Student: What surface does this nanobody cover on its target, a LuxR C-terminal-related transcriptional regulator from Pseudomonas?

Target: MEWHCRPSDPGLAGWAGKASVPCADSPSAALAQLSRRELSVLQMIARGLRNQDIAEHLHLSLHTVKSHAQRINVKLGVSSRVQAVVRAKELSLIG

Starting nanobody: QVQLQESGGGLVQAGGSLRLSCAVSGSDFSKLDIGWYRQAPGKQREFVASIWYDGETDYRDSVKGRFTISRDNAKNTVYLQMNSLKPEDTAVYYCNALLIILGRTIEIYSYWGQGTQVTVSS

Modelled complex:
């Protein structure tokens, strides 16, 4: 299954230039909305790691991890990390 | 295979500056995220700064505004410019390279350098 409407690389960290992503109604569209950093954080959240552990694994400050987690929640339309994991699995963003 | 070599450490007076270098070989540097860590005697190693392959940076709060991390992909080297140094910055500084492979799951490979001593006298 091809879940990218366009190359998913770091130079496209969100805001692919404008207000909308062409593949809005597919799992690939949801994936394209998360930056590479955000997706890395989300996958570590799904593994059950606490924010401090995530920071250590990804070369990020704790503050930055917390910021990414909040942005992930906003982008997924959820309000908790449990909801974020559930939503991400529903969208096939994680295994 | 991935090898990291730090340089630029030394003794400096408080308020002074040093520039650390981390030369990376044995892998495609453009795909690596590079971090600097430090460890003072009797303490755990702590995060200092990082620069991801796309140029995005992060810093420990206590060094923000004083330290600047940068990368030169042509030279496969990352720099840590350390200004306004304080005695509390005294530590062995380590470079680390991460290769992060994203798919349905995440794979992370981590490689450490040998470290370089930075000593800040009061």
């Amino acid at each position: 299954m091809e879940w990218h409407c366009r190359p998913s690389d770091p130079g496209l960290a969100g805001w692919a230039g404008k207000a909308s992503v062409p593949c809005a109604d597919s799992p690939s569209a949801a994936l394209a909305q998360l930056s590479r950093r955000e997706l890395s954080v989300l996958q570590m959240i799904a593994r059950g790691l606490r924010n401090q552990d995530i920071a250590e694994h990804l070369h990020l400050s704790l503050h930055t991890v917390k910021s990414h987690a909040q942005r992930i929640n906003v982008k997924l339309g959820v309000s908790s990390r449990v909801q974020a994991v559930v939503r991400a699995k529903e969208l096939s963003l994680i295994g | 295979q991935v090898q990291l070599q730090e340089s630029g450490g030394g003794l400096v007076q408080a308020g002074g500056s040093l520039r650390l270098s981390c030369a990376v070989s044995g892998s495609d540097f453009s795909k690596l995220d590079i971090g600097w860590y430090r460890q003072a005697p009797g303490k755990q190693r702590e995060f200092v700064a990082s620069i991801w392959y796309d140029g995005e940076t992060d810093y420990r709060d206590s060094v923000k505004g004083r330290f600047t991390i940068s990368r030169d992909n042509a030279k496969n080297t990352v720099y840590l410019q350390m200004n306004s140094l304080k005695p509390e910055d005294t530590a062995v500084y380590y470079c680390n390279a991460l290769l992060i492979i994203l798919g349905r799951t995440i794979e992370i490979y981590s490689y450490w350098g040998q470290g370089t001593q930075v000593t800040v006298s009061s």

Tutor: It covers a helical stretch from target R36 to R47, the loop around target H59, and the target's C-terminus. Numbering is sequential along each chain, not an antibody scheme. The complexes are models, and every binding outcome is a prediction drawn from them.

Student: The first step combines D58->F and G103->H. Binder D58, in CDR2, hydrogen-bonds to target S61 and T64, and the G103 backbone, in CDR3, to target Q43. What happens?

Tutor: Predicted binding is far weaker, with no reliable pose. Phenylalanine cannot make aspartate's hydrogen bonds, and histidine may crowd the loop; either could be responsible.

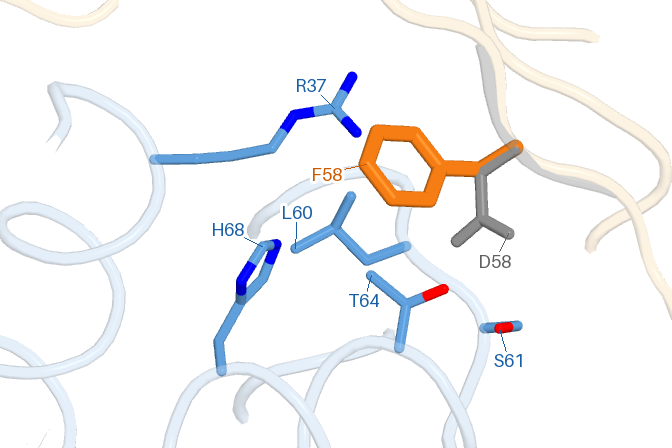
D58->F laid onto the earlier pose near target S61 and T64, with the old side chain gray, the new orange and target residues blue. Here and below, any dashes link polar atoms that lie close in one sampled model; the text counts only contacts that most of the models share.

Student: What about L102->Q, where the CDR3 leucine rests against target R36 and S40?

Tutor: It is predicted to be harmful, and the binder's placement becomes uncertain. A polar amide probably suits this packing site less well than leucine.

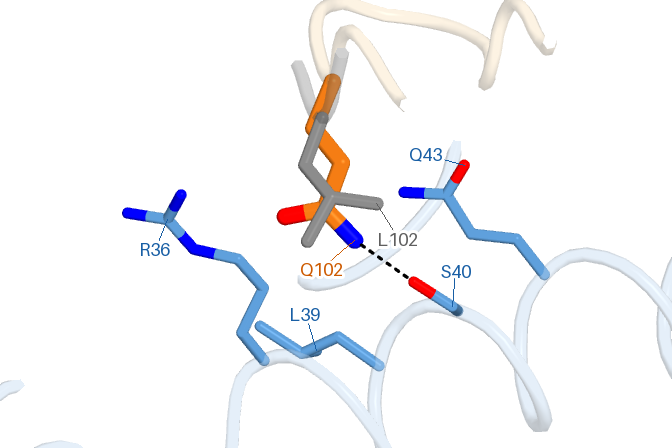
L102->Q near target R36 and S40.

Student: Binder R104 makes a backbone hydrogen bond with the backbone of target G95. How does R104->Y fare?

Tutor: Predicted binding is reduced, without a dependable pose. Tyrosine could keep a backbone bond, so that contact doesn't explain it. Positive charge may help near the target's terminal carboxylate.

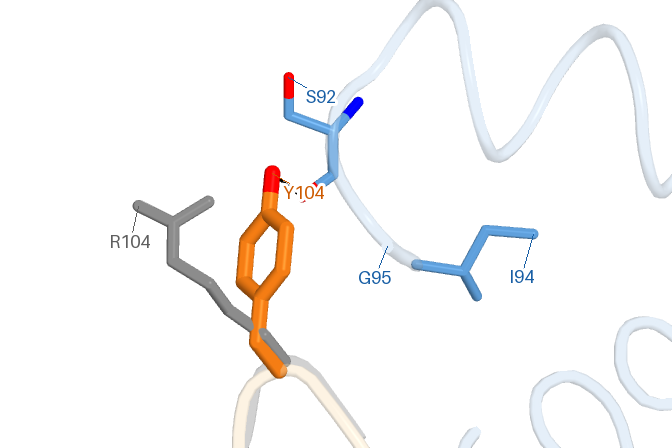
R104->Y near target I94 and G95.

Student: And G103->D with I108->P? The glycine bonds to target Q43, and the CDR3 isoleucine lies against target M44.

Tutor: The pair is predicted to be very harmful, leaving no convincing complex. Losing glycine's flexibility or imposing proline's rigid backbone could each distort CDR3.

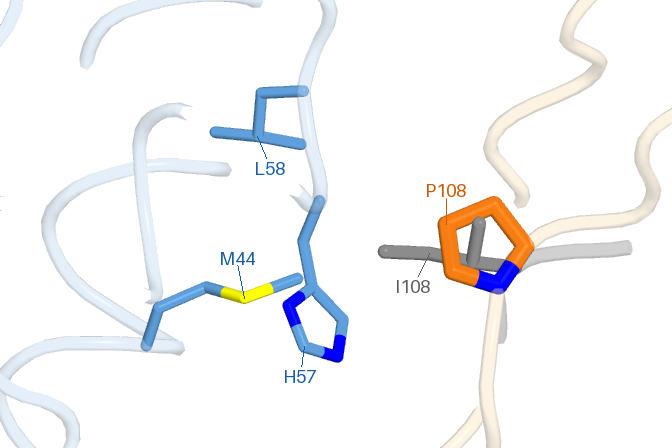
I108->P near target M44 and H57.

Student: Suppose L102->Y joins G103->S, at the residues touching target R36, S40 and Q43?

Tutor: Predicted binding is much weaker, and no pose is trustworthy. Both replacements are larger, which this turn may not accommodate.

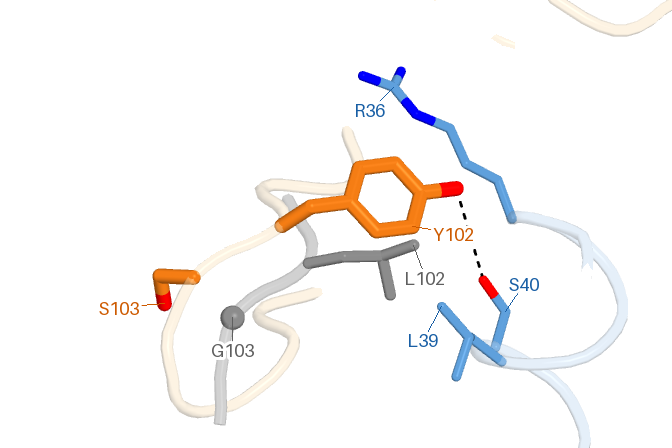
L102->Y and G103->S near target R36, L39 and S40.

Student: Next come L102->D, R104->T and T105->Y. Binder L102 meets target R36 and S40, R104 bonds to target G95, and T105 only grazes target Q43 and R47.

Tutor: Together they reduce predicted binding, and the pose is unresolved. Losing leucine's packing or arginine's charge might matter, but the effects cannot be separated.

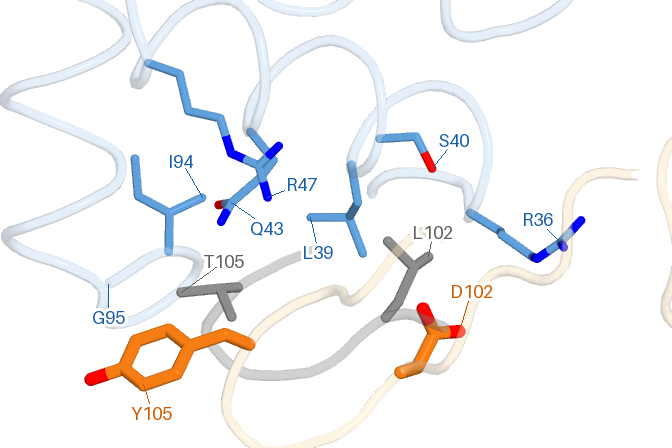
L102->D and T105->Y near target R36, S40, Q43 and R47.

Student: Binder L98, in CDR3, sits against target L58 and H59. What does L98->W do?

Tutor: Predicted binding is sharply reduced, with no credible pose. The large indole probably lacks room beside the target loop.

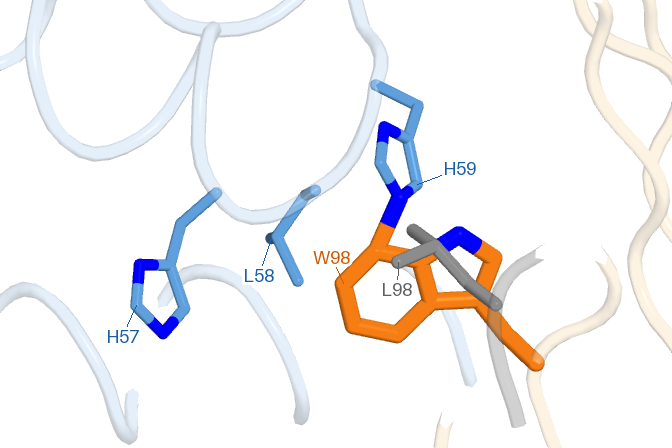
L98->W near target H57, L58 and H59.

Student: How about L98->A at that same site, with L99->R, where the leucine has no lasting target contact?

Tutor: Predicted binding is stronger, making this the best design so far. Binder A98 still touches target H59, while R99 finds no steady partner. Binder I100 now reaches target L58, and I108 target H57. Alanine may let the loop settle closer, though neither change is tested alone.

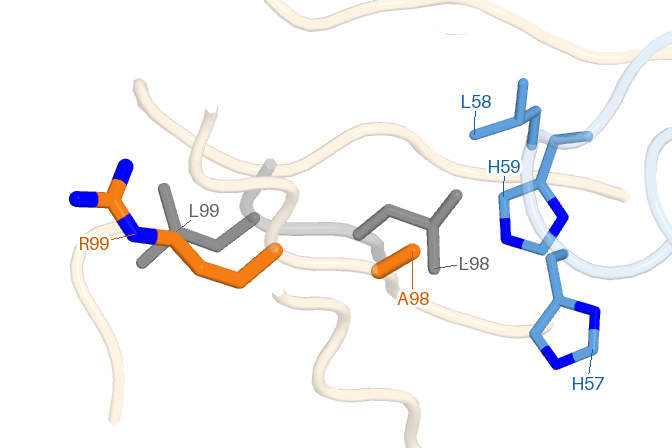
L98->A and L99->R near target H57, L58 and H59.

Student: On that design, binder L102 leans on target S40. What comes of L102->I?

Tutor: It is predicted to be very harmful, and no pose holds up. Isoleucine is just as hydrophobic but branches nearer the backbone, so shape seems to matter here.

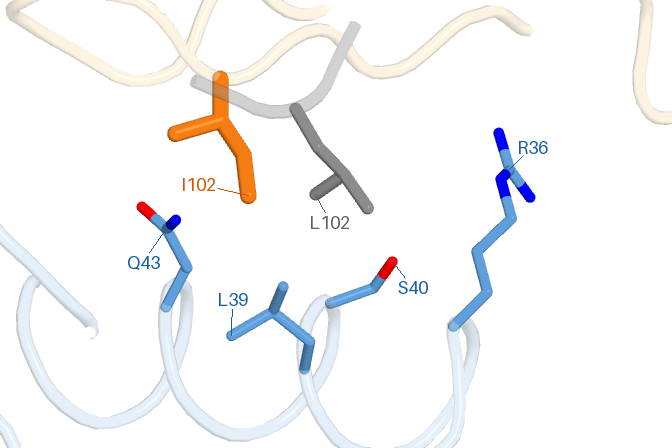
L102->I laid onto the earlier pose near target R36 and S40.

Student: Now D33->N, N96->S and R104->K. Binder D33, in CDR1, forms a salt bridge with target R36; N96, in CDR3, packs and hydrogen-bonds with target H59; R104 bonds to target G95.

Tutor: Predicted binding is improved, and all three carry forward. Binder N33 gives up the salt bridge and only brushes target L58 and H59, while S96 and K104 keep their hydrogen bonds. Binder W52 gains a bond to the target H59 backbone, although A98 loses its packing on that histidine and D58 on target T64. The histidine may be seated better, but no single change can claim the credit.

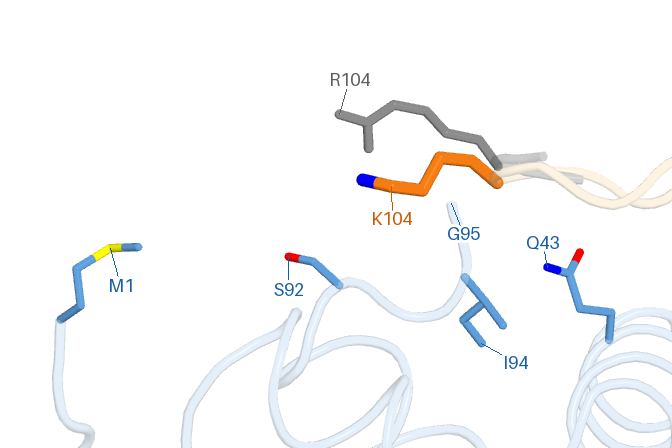
R104->K near target Q43, I94 and G95.

Student: What if K104->R restores arginine at the backbone contact with target G95?

Tutor: Predicted binding is essentially unchanged, and lysine stays. The contact survives, though binder I100 loses its backbone bond to target R36. Either positive side chain seems to serve, so the previous gain likely comes from the other changes.

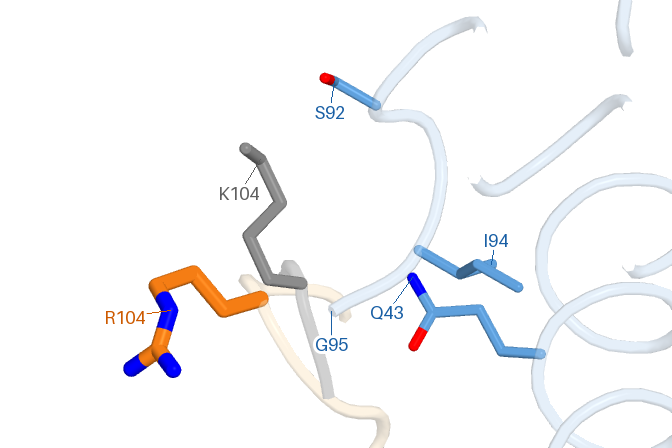
K104->R near target I94 and G95.

Student: Binder E56, in CDR2, lies along target R37 and forms a salt bridge with it. What about E56->Y?

Tutor: This is predicted to be helpful and becomes the best design so far. The tyrosine packs against target R37 and L60, while binder I100 loses its bond to target R36. A ring covering both arginine and leucine plausibly outweighs an exposed salt bridge.

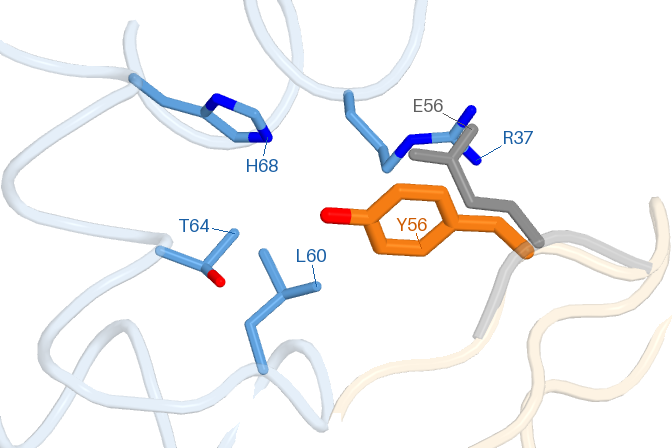
E56->Y near target R37 and L60.

Student: Then W52->Y with D58->L? The CDR2 tryptophan contacts target R37, L58 and L60 and bonds to the backbone at target L58 and H59. The aspartate bonds to target S61 and T64.

Tutor: Predicted binding is far weaker, with no reliable placement. Tyrosine cannot reproduce the indole's shape, and leucine's side chain cannot hydrogen-bond, so both anchors may suffer.

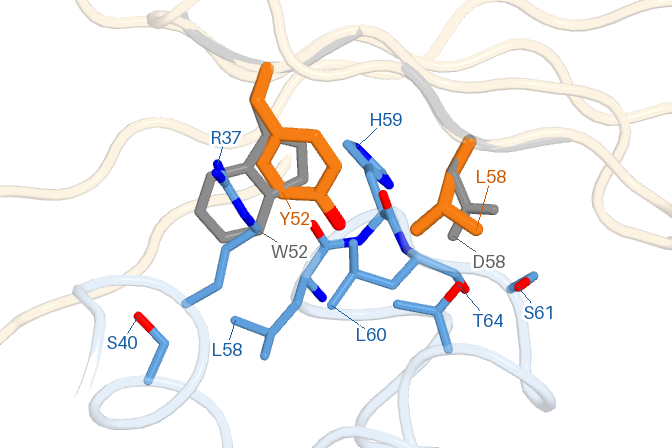
W52->Y and D58->L laid onto the earlier pose near target R37, L58, H59 and S61.

Student: Consider G35->D and Y53->N. Binder G35, in CDR1, hardly reaches target H59, and Y53, in CDR2, hydrogen-bonds to target R36.

Tutor: Predicted binding is greatly reduced, and the pose is uncertain. Aspartate might crowd the space around the histidine, or asparagine fall short of the arginine.

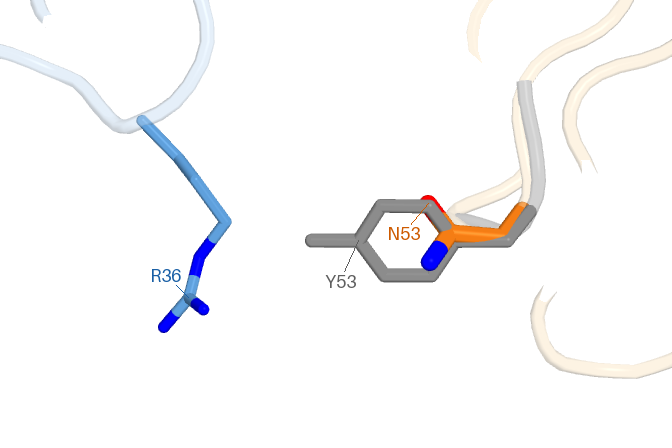
Y53->N laid onto the earlier pose near target R36.

Student: What about D58->E, at the bonds to target S61 and T64, with T105->V, where threonine just skims target Q43?

Tutor: The combination is predicted to be harmful. Yet glutamate keeps those bonds and packs against target L60 and T64 instead of S61, while valine still skims Q43. The contacts offer no clear explanation.

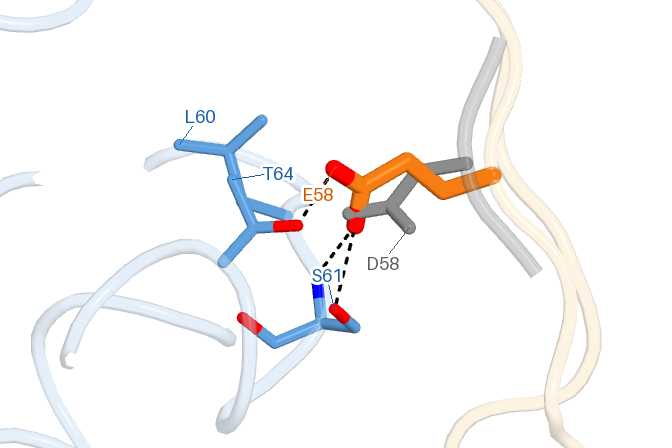
D58->E near target L60, S61 and T64.

Student: How do Y56->T and A98->G fare? The tyrosine covers target R37 and L60, and the alanine lightly touches target H57 and H59.

Tutor: Predicted binding is much weaker. Threonine packs on target R37 and bonds to it through the backbone but misses L60; glycine only grazes target H59. Binder L102 gains contact with target Q43, but hydrogen bonds from binder Y37 to target E56 and binder W52 to target H59 disappear, as does binder D54's salt bridge to target R37. Lost ring packing, a looser CDR3 or both may be responsible.

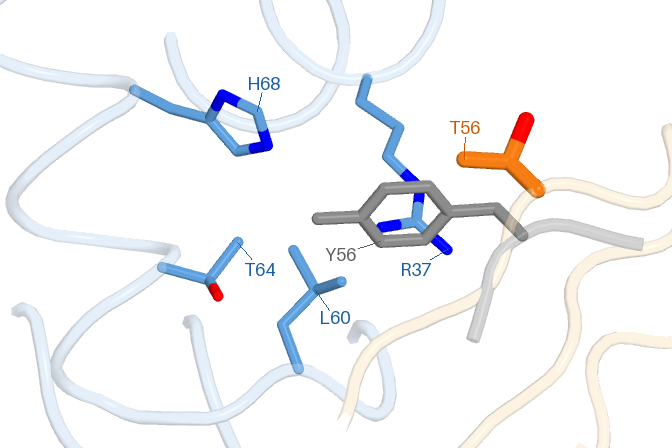
Y56->T near target R37 and L60.

Student: And Y53->K, replacing the tyrosine that hydrogen-bonds to target R36?

Tutor: It is predicted to be harmless but no improvement, so tyrosine stays. Lysine puts a like charge near target R36, while binder K104 gains a backbone bond to target Q43. The tyrosine's bond appears dispensable, which casts suspicion on G35->D in the earlier pair.

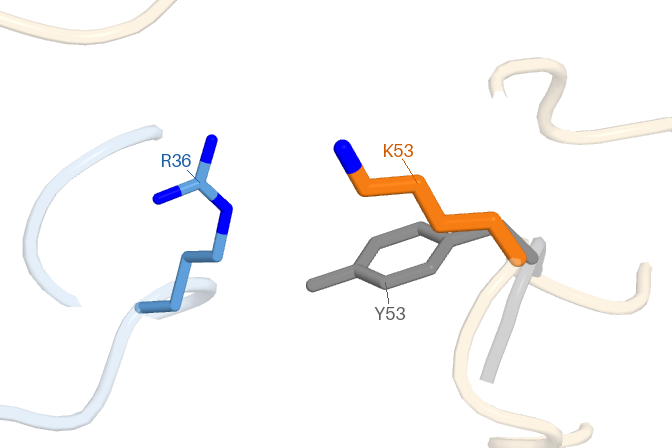
Y53->K near target R36.

Student: Which design is best overall?

Tutor: The one carrying D33->N, E56->Y, N96->S, L98->A, L99->R and R104->K. Its predicted binding is far stronger than the starting design's, and its interface is modeled with confidence.

Final nanobody: QVQLQESGGGLVQAGGSLRLSCAVSGSDFSKLNIGWYRQAPGKQREFVASIWYDGYTDYRDSVKGRFTISRDNAKNTVYLQMNSLKPEDTAVYYCSAARIILGKTIEIYSYWGQGTQVTVSS

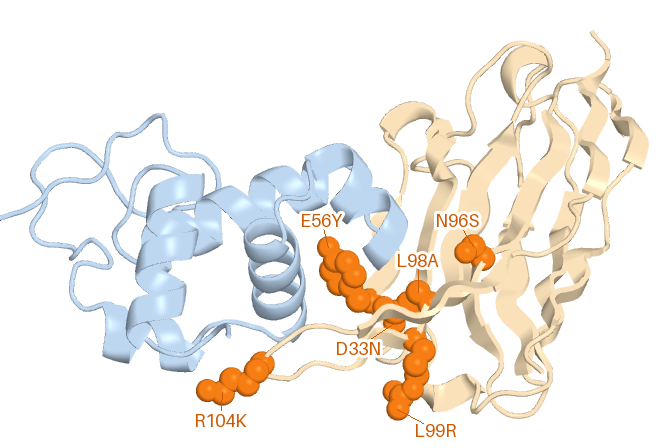
The final complex, with the target pale blue, the binder pale orange and side chains differing from the start as orange spheres.

Student: So what does this target want from a binder?

Tutor: The predictions favor enclosing target H59 with hydrogen bonds from binder Y37, S50, W52 and S96, with a small alanine nearby at 98. They favor aromatic binder residues at 52 and 56 against target R37 and L60, and aspartate at 58 for target S61 and T64. Along the helix, they favor binder L102 and G103, with I106 and I108 against target M44, and lysine or arginine at binder 104 near the target's C-terminus.

They disfavor tryptophan at binder 98, tyrosine at 104, and even isoleucine in place of L102. Replacing binder G35, W52, D58, G103 or I108 also looks risky, although those changes appear only in combinations.